Substitutions in a minibinder against a bacterial cell wall hydrolase

The target is a bacterial cell wall hydrolase.

Target sequence: MSETKKSGFEVFEGLDDKKLMALCLWGEARGEPLSGKIGIAFVIMNRVKKDGWFGSTIKKVILKPKQFSCFNEKDPNRVKLVMLAQNWDYFFQKDKALRECYYVAEKIIEDNTFQDNVFGATHYKTAKCRASWADSMQLVAVIGNHEFYVEKKEETHGN

Starting binder sequence: QKKKYLIVEGYKKDGKLVFRRVLELENDKAEINGVIVSVSKVAKKLKSIFVDDIKVEIKRYEEVN

Backbone model:
Amino acid sequence: MSETKKSGFEVFEGLDDKKLMALCLWGEARGEPLSGKIGIAFVIMNRVKKDGWFGSTIKKVILKPKQFSCFNEKDPNRVKLVMLAQNWDYFFQKDKALRECYYVAEKIIEDNTFQDNVFGATHYKTAKCRASWADSMQLVAVIGNHEFYVEKKEETHGN
Amino acid sequence: QKKKYLIVEGYKKDGKLVFRRVLELENDKAEINGVIVSVSKVAKKLKSIFVDDIKVEIKRYEEVN
């Protein structure tokens, strides 16, 4: 039987937060070291803590349009993410990177195994990517191929 | 009163920089990820944050003027 006619959004919206975060980490960082996956997971959680423009829940942050490119309609990873979501048990057993992404998501959501290794960062980019927003933000960590940034404090007193 | 601060840097075994932070001190304590730690415990706290081994270097400074 063919799969139901659920949209990609409906598929992702129906996942628990651990699976959804694992898919985000897979799309953004499946080739990154464990520490890089942890860093991006903390970016997601730091955005939730800001409780503002980014969204107030893990789902809202991850699925906010244009925020994580792997979820964009035209991105080649989107089809792959839908396939992983709809065939989770099969790919979880076969794909070491998916298992590592889920392990990180599980620990980030359920306990305090990991600490924020990106020091409150809400943005990241690959080192080779140029992004105009980076010029107005503070680099706080470099992990794997990613640079992590926080908003600069508005300063009226210099150091 | 003059401000006191630490410049802290973390490096991988291969010498690549992982982080550089400027930590303002209040009563010889710094805040890291919302946790207040004494200067003597800063390196241990920072090392504990990373799953990889990192070398932490710390320099203490006092703002002049």
């Amino acid at each position: 039987m063919s799969e139901t006619k659920k949209s990609g959004f409906e598929v992702f919206e129906g996942l628990d937060d651990k699976k959804l975060m694992a898919l985000c980490l897979w799309g953004e960082a499946r080739g990154e070291p464990l520490s890089g996956k942890i860093g991006i997971a903390f970016v997601i959680m730091n955005r939730v803590k800001k409780d503002g423009w980014f969204g107030s829940t893990i789902k809202k942050v991850i699925l906010k349009p244009k925020q994580f490119s792997c979820f964009n309609e035209k991105d080649p990873n989107r089809v792959k993410l839908v396939m992983l979501a709809q065939n989770w048990d099969y790919f979880f057993q076969k794909d070491k990177a998916l298992r590592e992404c889920y392990y990180v998501a599980e620990k980030i959501i359920e306990d305090n195994t990991f600490q924020d290794n990106v020091f409150g960062a809400t943005h990241y980019k690959t080192a080779k990517c140029r992004a105009s927003w980076a010029d107005s933000m503070q680099l706080v960590a470099v992990i794997g191929n990613h640079e992590f940034y926080v908003e600069k404090k508005e300063e009226t007193h210099g150091n | 009163q003059k401000k006191k601060y630490l410049i802290v840097e973390g490096y991988k075994k291969d010498g690549k920089l992982v982080f550089r932070r400027v930590l303002e001190l209040e009563n010889d304590k710094a805040e890291i990820n919302g946790v207040i730690v004494s200067v003597s415990k800063v390196a241990k706290k920072l090392k504990s944050i990373f799953v990889d081994d990192i070398k932490v270097e710390i320099k203490r400074y006092e703002e002049v003027n």

All structures and changes in binding described here are computed predictions, not measurements.

Trial 1 changes the binder's isoleucine 54 to valine, and the variant comes out far behind in the prediction. Ile54 sits in a loop and has no stable contact with the target, yet with valine the model finds no reliable binding arrangement. The contacts do not explain this, and the starting design remains the incumbent.

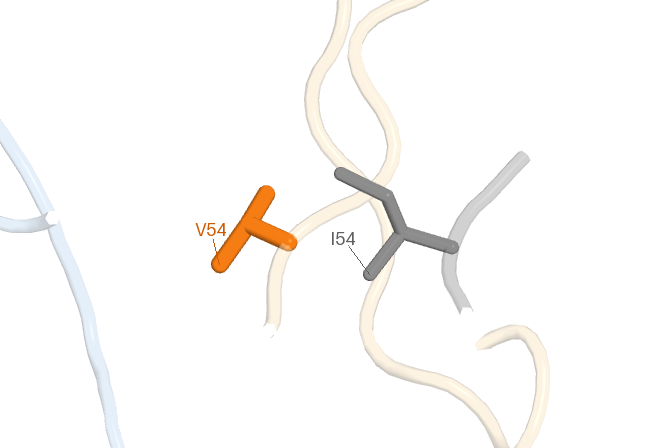
Isoleucine 54 to valine, with the old side chain gray and the new one orange; target residues, blue in close-ups, are too distant to appear. Here and below, any dashes link polar atoms that lie close in one sampled model; the description keeps to bonds found in a majority of the models.

Trial 2 combines lysine 44 to glutamate with aspartate 52 to glutamate. By the model, this design is more likely to bind, and it becomes the incumbent. Position 44, in the helix, makes no steady target contact either way. In the following loop, Glu52 keeps the hydrogen bond that Asp52 made to target Ser35. Its longer reach may suit that bond, but either substitution could be responsible.

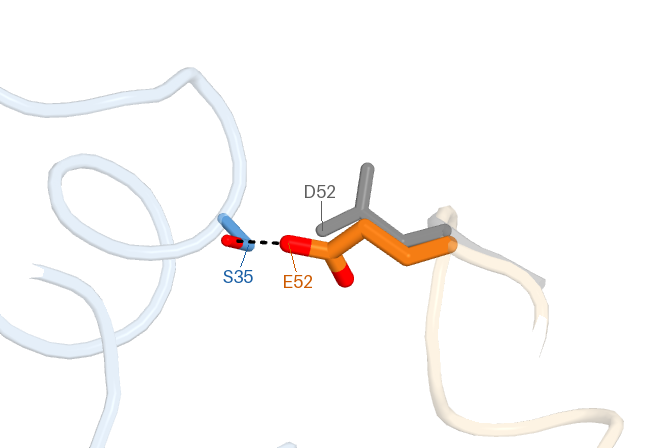
Aspartate 52 to glutamate, with target Ser35.

Trial 3, isoleucine 49 to threonine, falls far behind the incumbent in the prediction. Ile49, in the helix, rests against target Gln115 and Asn117, whereas the threonine variant cannot be placed with confidence. Even polar residues offer surfaces to pack against, and the smaller, more polar threonine probably covers them poorly.

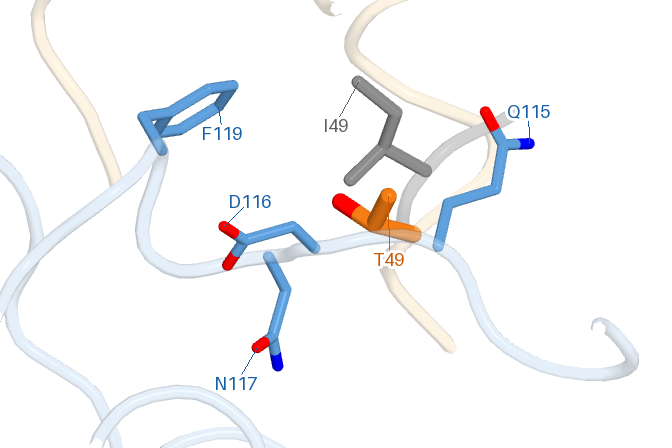
Isoleucine 49 to threonine, with target Gln115, Asp116, Asn117 and Phe119.

Trial 4 changes tyrosine 5 to phenylalanine and asparagine 33 to aspartate. The model rates the pair much less likely to bind and yields no dependable complex. Tyr5, on the first strand, only grazed target Thr156, while the loop residue Asn33 hydrogen-bonded to the backbone of target Asp116. Aspartate lacks asparagine's hydrogen-bond donor and brings negative charge near another aspartate, a plausible cause that this pairing cannot isolate.

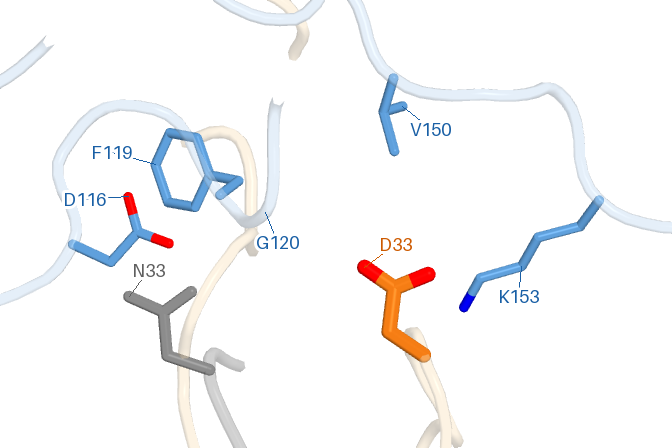
Asparagine 33 to aspartate, with target Asp116, Phe119 and neighbors.

Trial 5 pairs lysine 45 to alanine with phenylalanine 50 to valine, and it ends up far behind in the prediction, without a trustworthy pose. From the helix, Lys45 hydrogen-bonded to target Gln115, and just beyond it Phe50 lay against target Asn117 and Phe119. Alanine cannot make that side-chain bond and valine offers less surface than a ring, so either loss could matter.

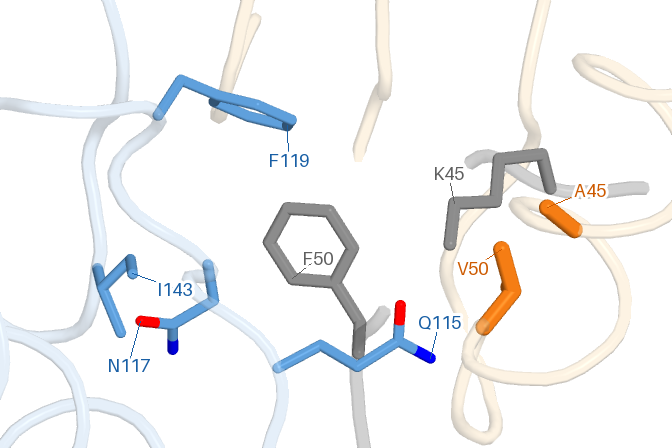
Lysine 45 to alanine and phenylalanine 50 to valine, with target Gln115, Asn117, Phe119 and Ile143.

In trial 6, arginine 21 to threonine leaves the binder much less likely to bind, by the model. Arg21, on the second strand, packed against target Phe119 and Val140, and with threonine no convincing pose emerges. A short, branched side chain bearing a hydroxyl may fit poorly against these hydrophobic residues.

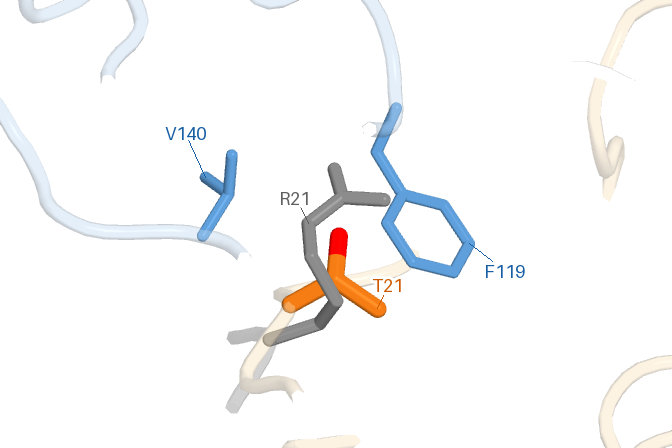
Arginine 21 to threonine, with target Phe119 and Val140.

Trial 7 changes valine 39 to lysine and alanine 43 to lysine. The variant comes out ahead in the prediction and takes over as incumbent. Neither helix position has a lasting target contact before or after, but the binder's Ile49 now also packs against target Phe119. The benefit may be indirect, since lysine suits an exposed helix surface, and it cannot be assigned to either substitution alone.

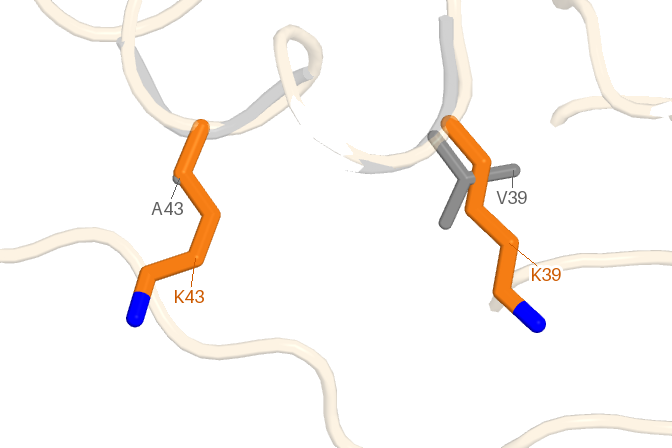
Valine 39 to lysine and alanine 43 to lysine, with no target residue near enough to draw.

Trial 8 changes phenylalanine 19 to leucine, which puts the design far behind in the prediction. On the second strand, Phe19 touched target Phe119 and Ala141, but leucine reaches only Phe119. The binder's Ile32 gains contact with Phe119, while its Ser48 loses a hydrogen bond to target Gln115 and its Val51 leaves target Ile38. The larger ring seems to help seat the binder in this pose.

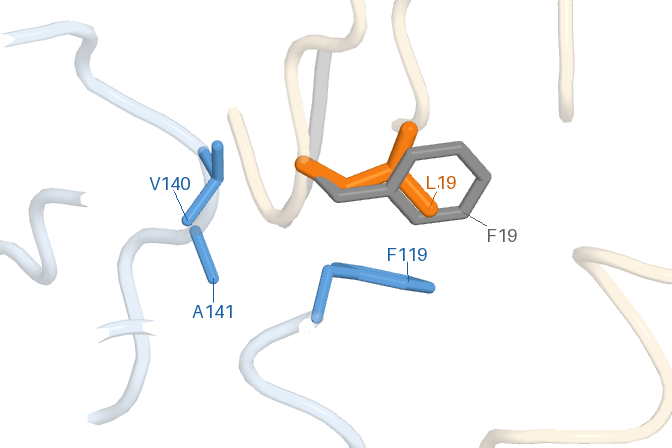
Phenylalanine 19 to leucine, with target Phe119, Val140 and Ala141.

Trial 9 brings together valine 18 to methionine and arginine 20 to glutamate. The result is less likely to bind, by the model. Both lie on the second strand, which pairs with a target strand through backbone hydrogen bonds. Met18 keeps the bond to target Val142, but Glu20 loses the one to target Val140, and the binder's Ile49 comes off target Phe119. Side chains can evidently influence backbone pairing, though which is responsible here is uncertain.

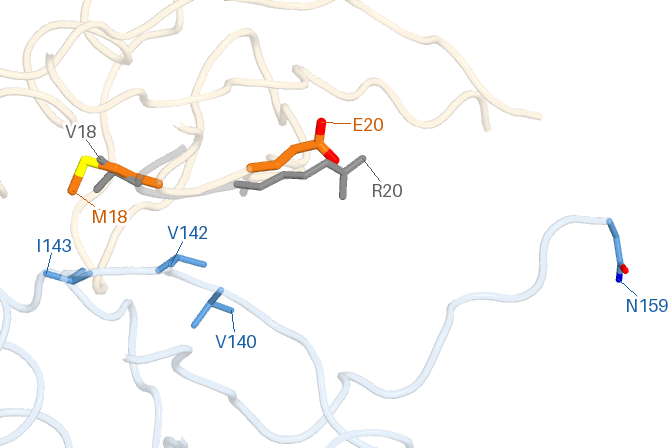
Valine 18 to methionine and arginine 20 to glutamate, with target Val140, Val142, Ile143 and Asn159.

Trial 10 changes arginine 21 to glutamate and asparagine 33 to tyrosine. This variant trails far behind in the prediction, with no reliable placement. Arg21 had packed against target Phe119, and Asn33 had bonded to the backbone of target Asp116. A carboxylate beside an aromatic face could be unfavorable, as could a bulky ring replacing a compact amide.

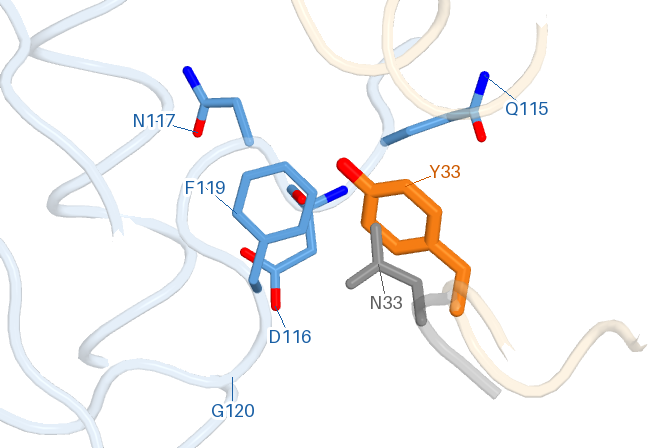
Asparagine 33 to tyrosine, with target Asp116, Phe119 and neighbors.

With arginine 20 to tryptophan and serine 48 to tyrosine, trial 11 is far less likely to bind, by the model. Arg20 paired with the backbone of target Val140, and Ser48, in the helix, hydrogen-bonded to target Gln115. The variant has no credible pose, perhaps because one or both large rings crowd these close approaches.

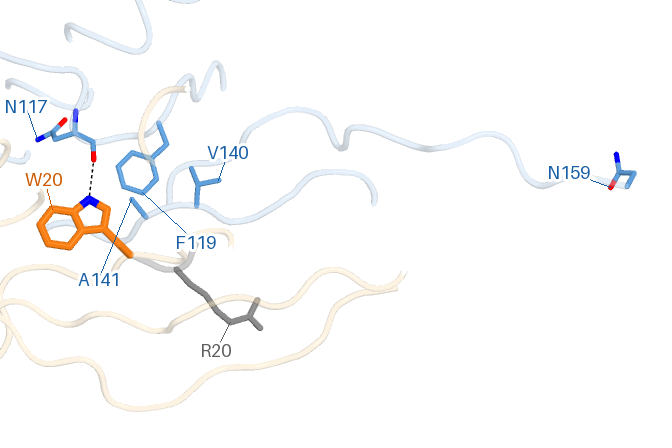
Arginine 20 to tryptophan, with target Phe119, Val140, Ala141 and neighbors.

Trial 12, arginine 21 to alanine, comes out ahead in the prediction and becomes the incumbent. Alanine still packs against target Phe119, but the binder shifts. Its Arg20 now pairs with the backbone of target Val142 instead of Val140, Val18 gives up its bond to Val142, and Phe19 leaves Phe119. The binder's Tyr5 gains packing and a hydrogen bond with target Gln138. A lone methyl group may permit this new strand alignment where threonine's polar branch or glutamate's charge would not.

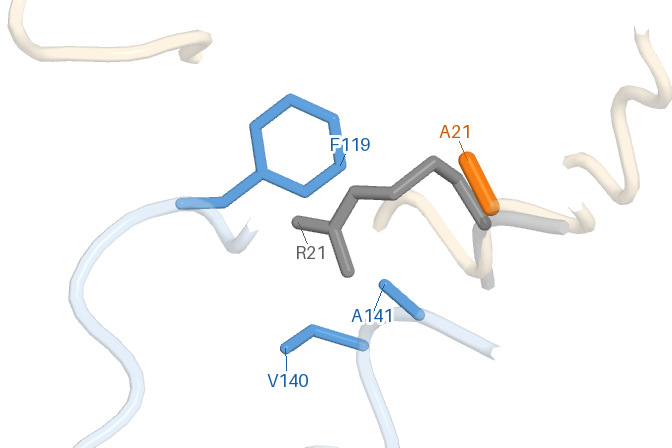
Arginine 21 to alanine, with target Phe119, Val140 and Ala141.

Trial 13 changes asparagine 33 to lysine, and the model finds binding much less likely. Asn33 both packed against target Asp116 and bonded to its backbone, while the lysine variant cannot be docked convincingly. Aspartate and tyrosine also fared badly here, although alongside other substitutions. Together they suggest that the short, neutral amide matters more than an opposite charge to Asp116.

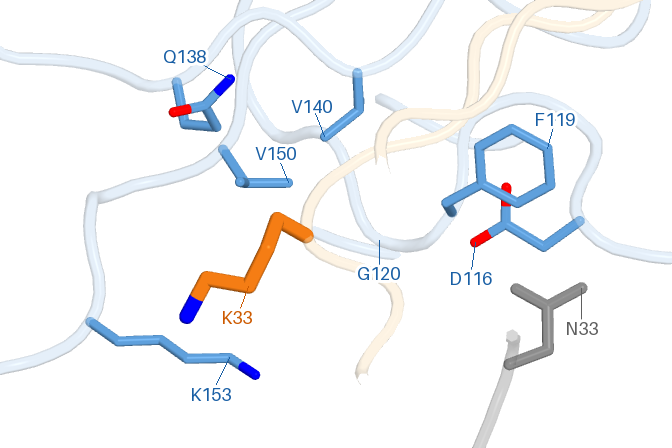
Asparagine 33 to lysine, with target Asp116, Phe119 and neighbors.

Trial 14 combines valine 18 to threonine with glutamate 24 to lysine, both on the second strand, and lands far behind in the prediction. Position 18 still brushes target Val142, Ile143 and Gly144 but no longer Ser35, and position 24 loses its faint contact with target Lys153, possibly through repulsion. The binder's Lys45 gains a hydrogen bond to target Gln115, while Glu52 loses its bond to Ser35. That loss may contribute, but its cause is unclear.

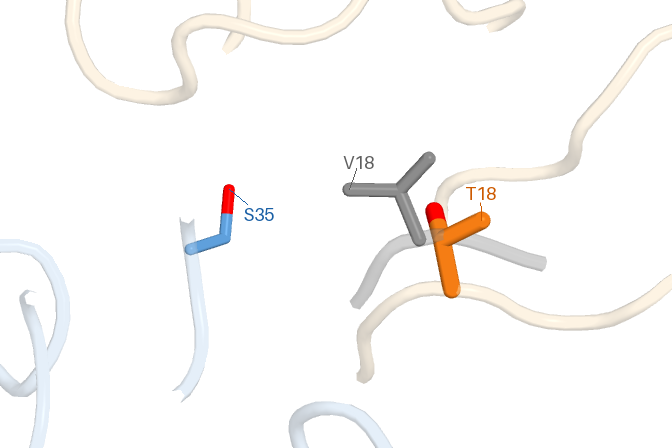
Valine 18 to threonine, with target Ser35.

In trial 15, tyrosine 5 to lysine comes out behind in the prediction. Tyr5 packed against target Gln138 and hydrogen-bonded to it, whereas lysine only skims it. A flexible chain probably cannot replace the combination of a flat ring and a well-placed hydroxyl.

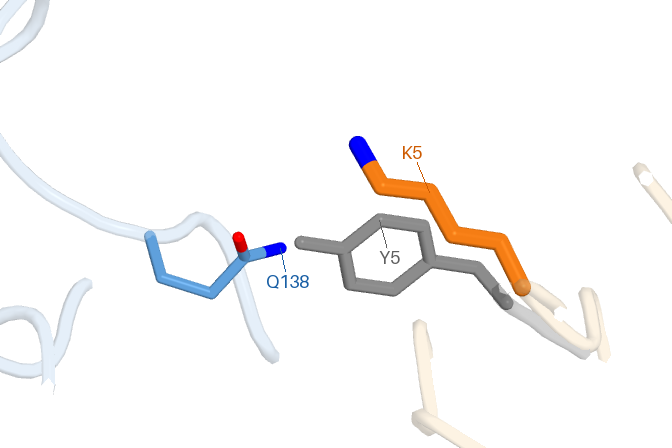
Tyrosine 5 to lysine, with target Gln138.

Trial 16 changes glutamate 24 to glutamine and serine 48 to aspartate. The variant is about level with the incumbent in the prediction and does not replace it. Gln24 loses the light touch on target Lys153, and Asp48 only grazes target Gln115, to which Ser48 made a backbone hydrogen bond. These contacts appear dispensable in this pose, unless the substitutions offset each other.

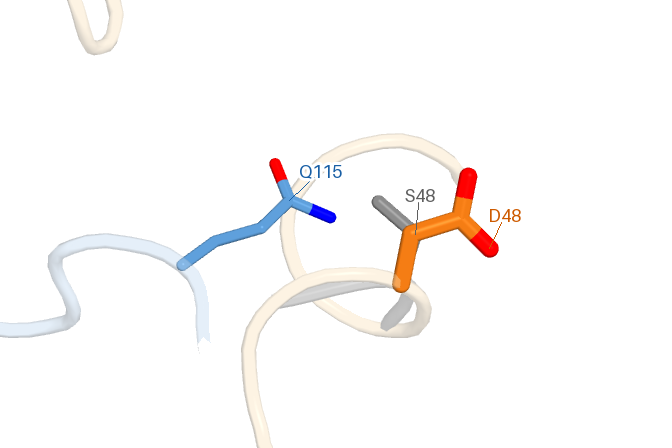
Serine 48 to aspartate, with target Gln115.

The best design is the one from trial 12, far ahead of the start in the prediction and with a confidently modelled interface. It carries Ala21, Lys39, Lys43, Glu44 and Glu52.

Final binder sequence: QKKKYLIVEGYKKDGKLVFRAVLELENDKAEINGVIVSKSKVKEKLKSIFVEDIKVEIKRYEEVN

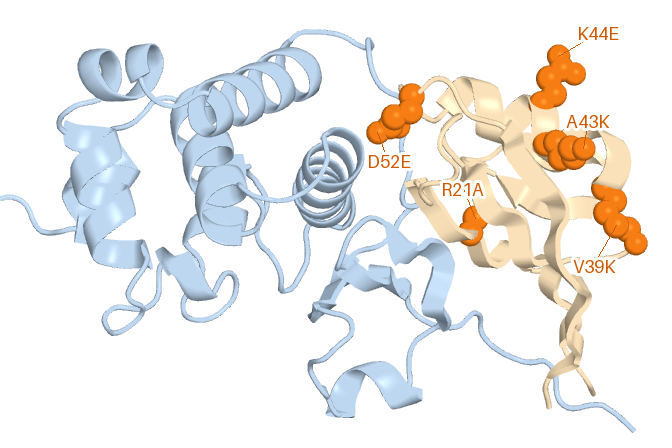
The final complex, with the target pale blue, the binder pale orange and the side chains that differ from the start as orange spheres.

The predictions favor a binder that pairs with the target's strand and surrounds target Phe119 with nonpolar side chains. The binder's Arg20 and Val22 make backbone bonds to target Val142 and Val140, respectively, while its Ala21, Leu23, Ile32 and Leu46 pack around Phe119, with alanine the best residue tried at 21. Sizable hydrophobic residues extend the interface: binder Ile49 against target Gln115 and Asn117, Phe50 against target Asn117 and Ile143, and Val51 against target Leu34, Ile38 and Phe114.

Around this packing, the model favors specific polar partners: the binder's Asn33 for the backbone of target Asp116, Tyr5 for target Gln138, and Glu52 for target Ser35. Binder Lys3 adds a salt bridge to target Glu155, although, like several of the packing residues, it was never varied. The predictions argue against threonine at binder positions 21 and 49, lysine at 5, replacing Asn33 and, at least in the earlier pose, shrinking Phe19. They also counsel care away from the interface, where even shortening Ile54 to valine is costly in the model.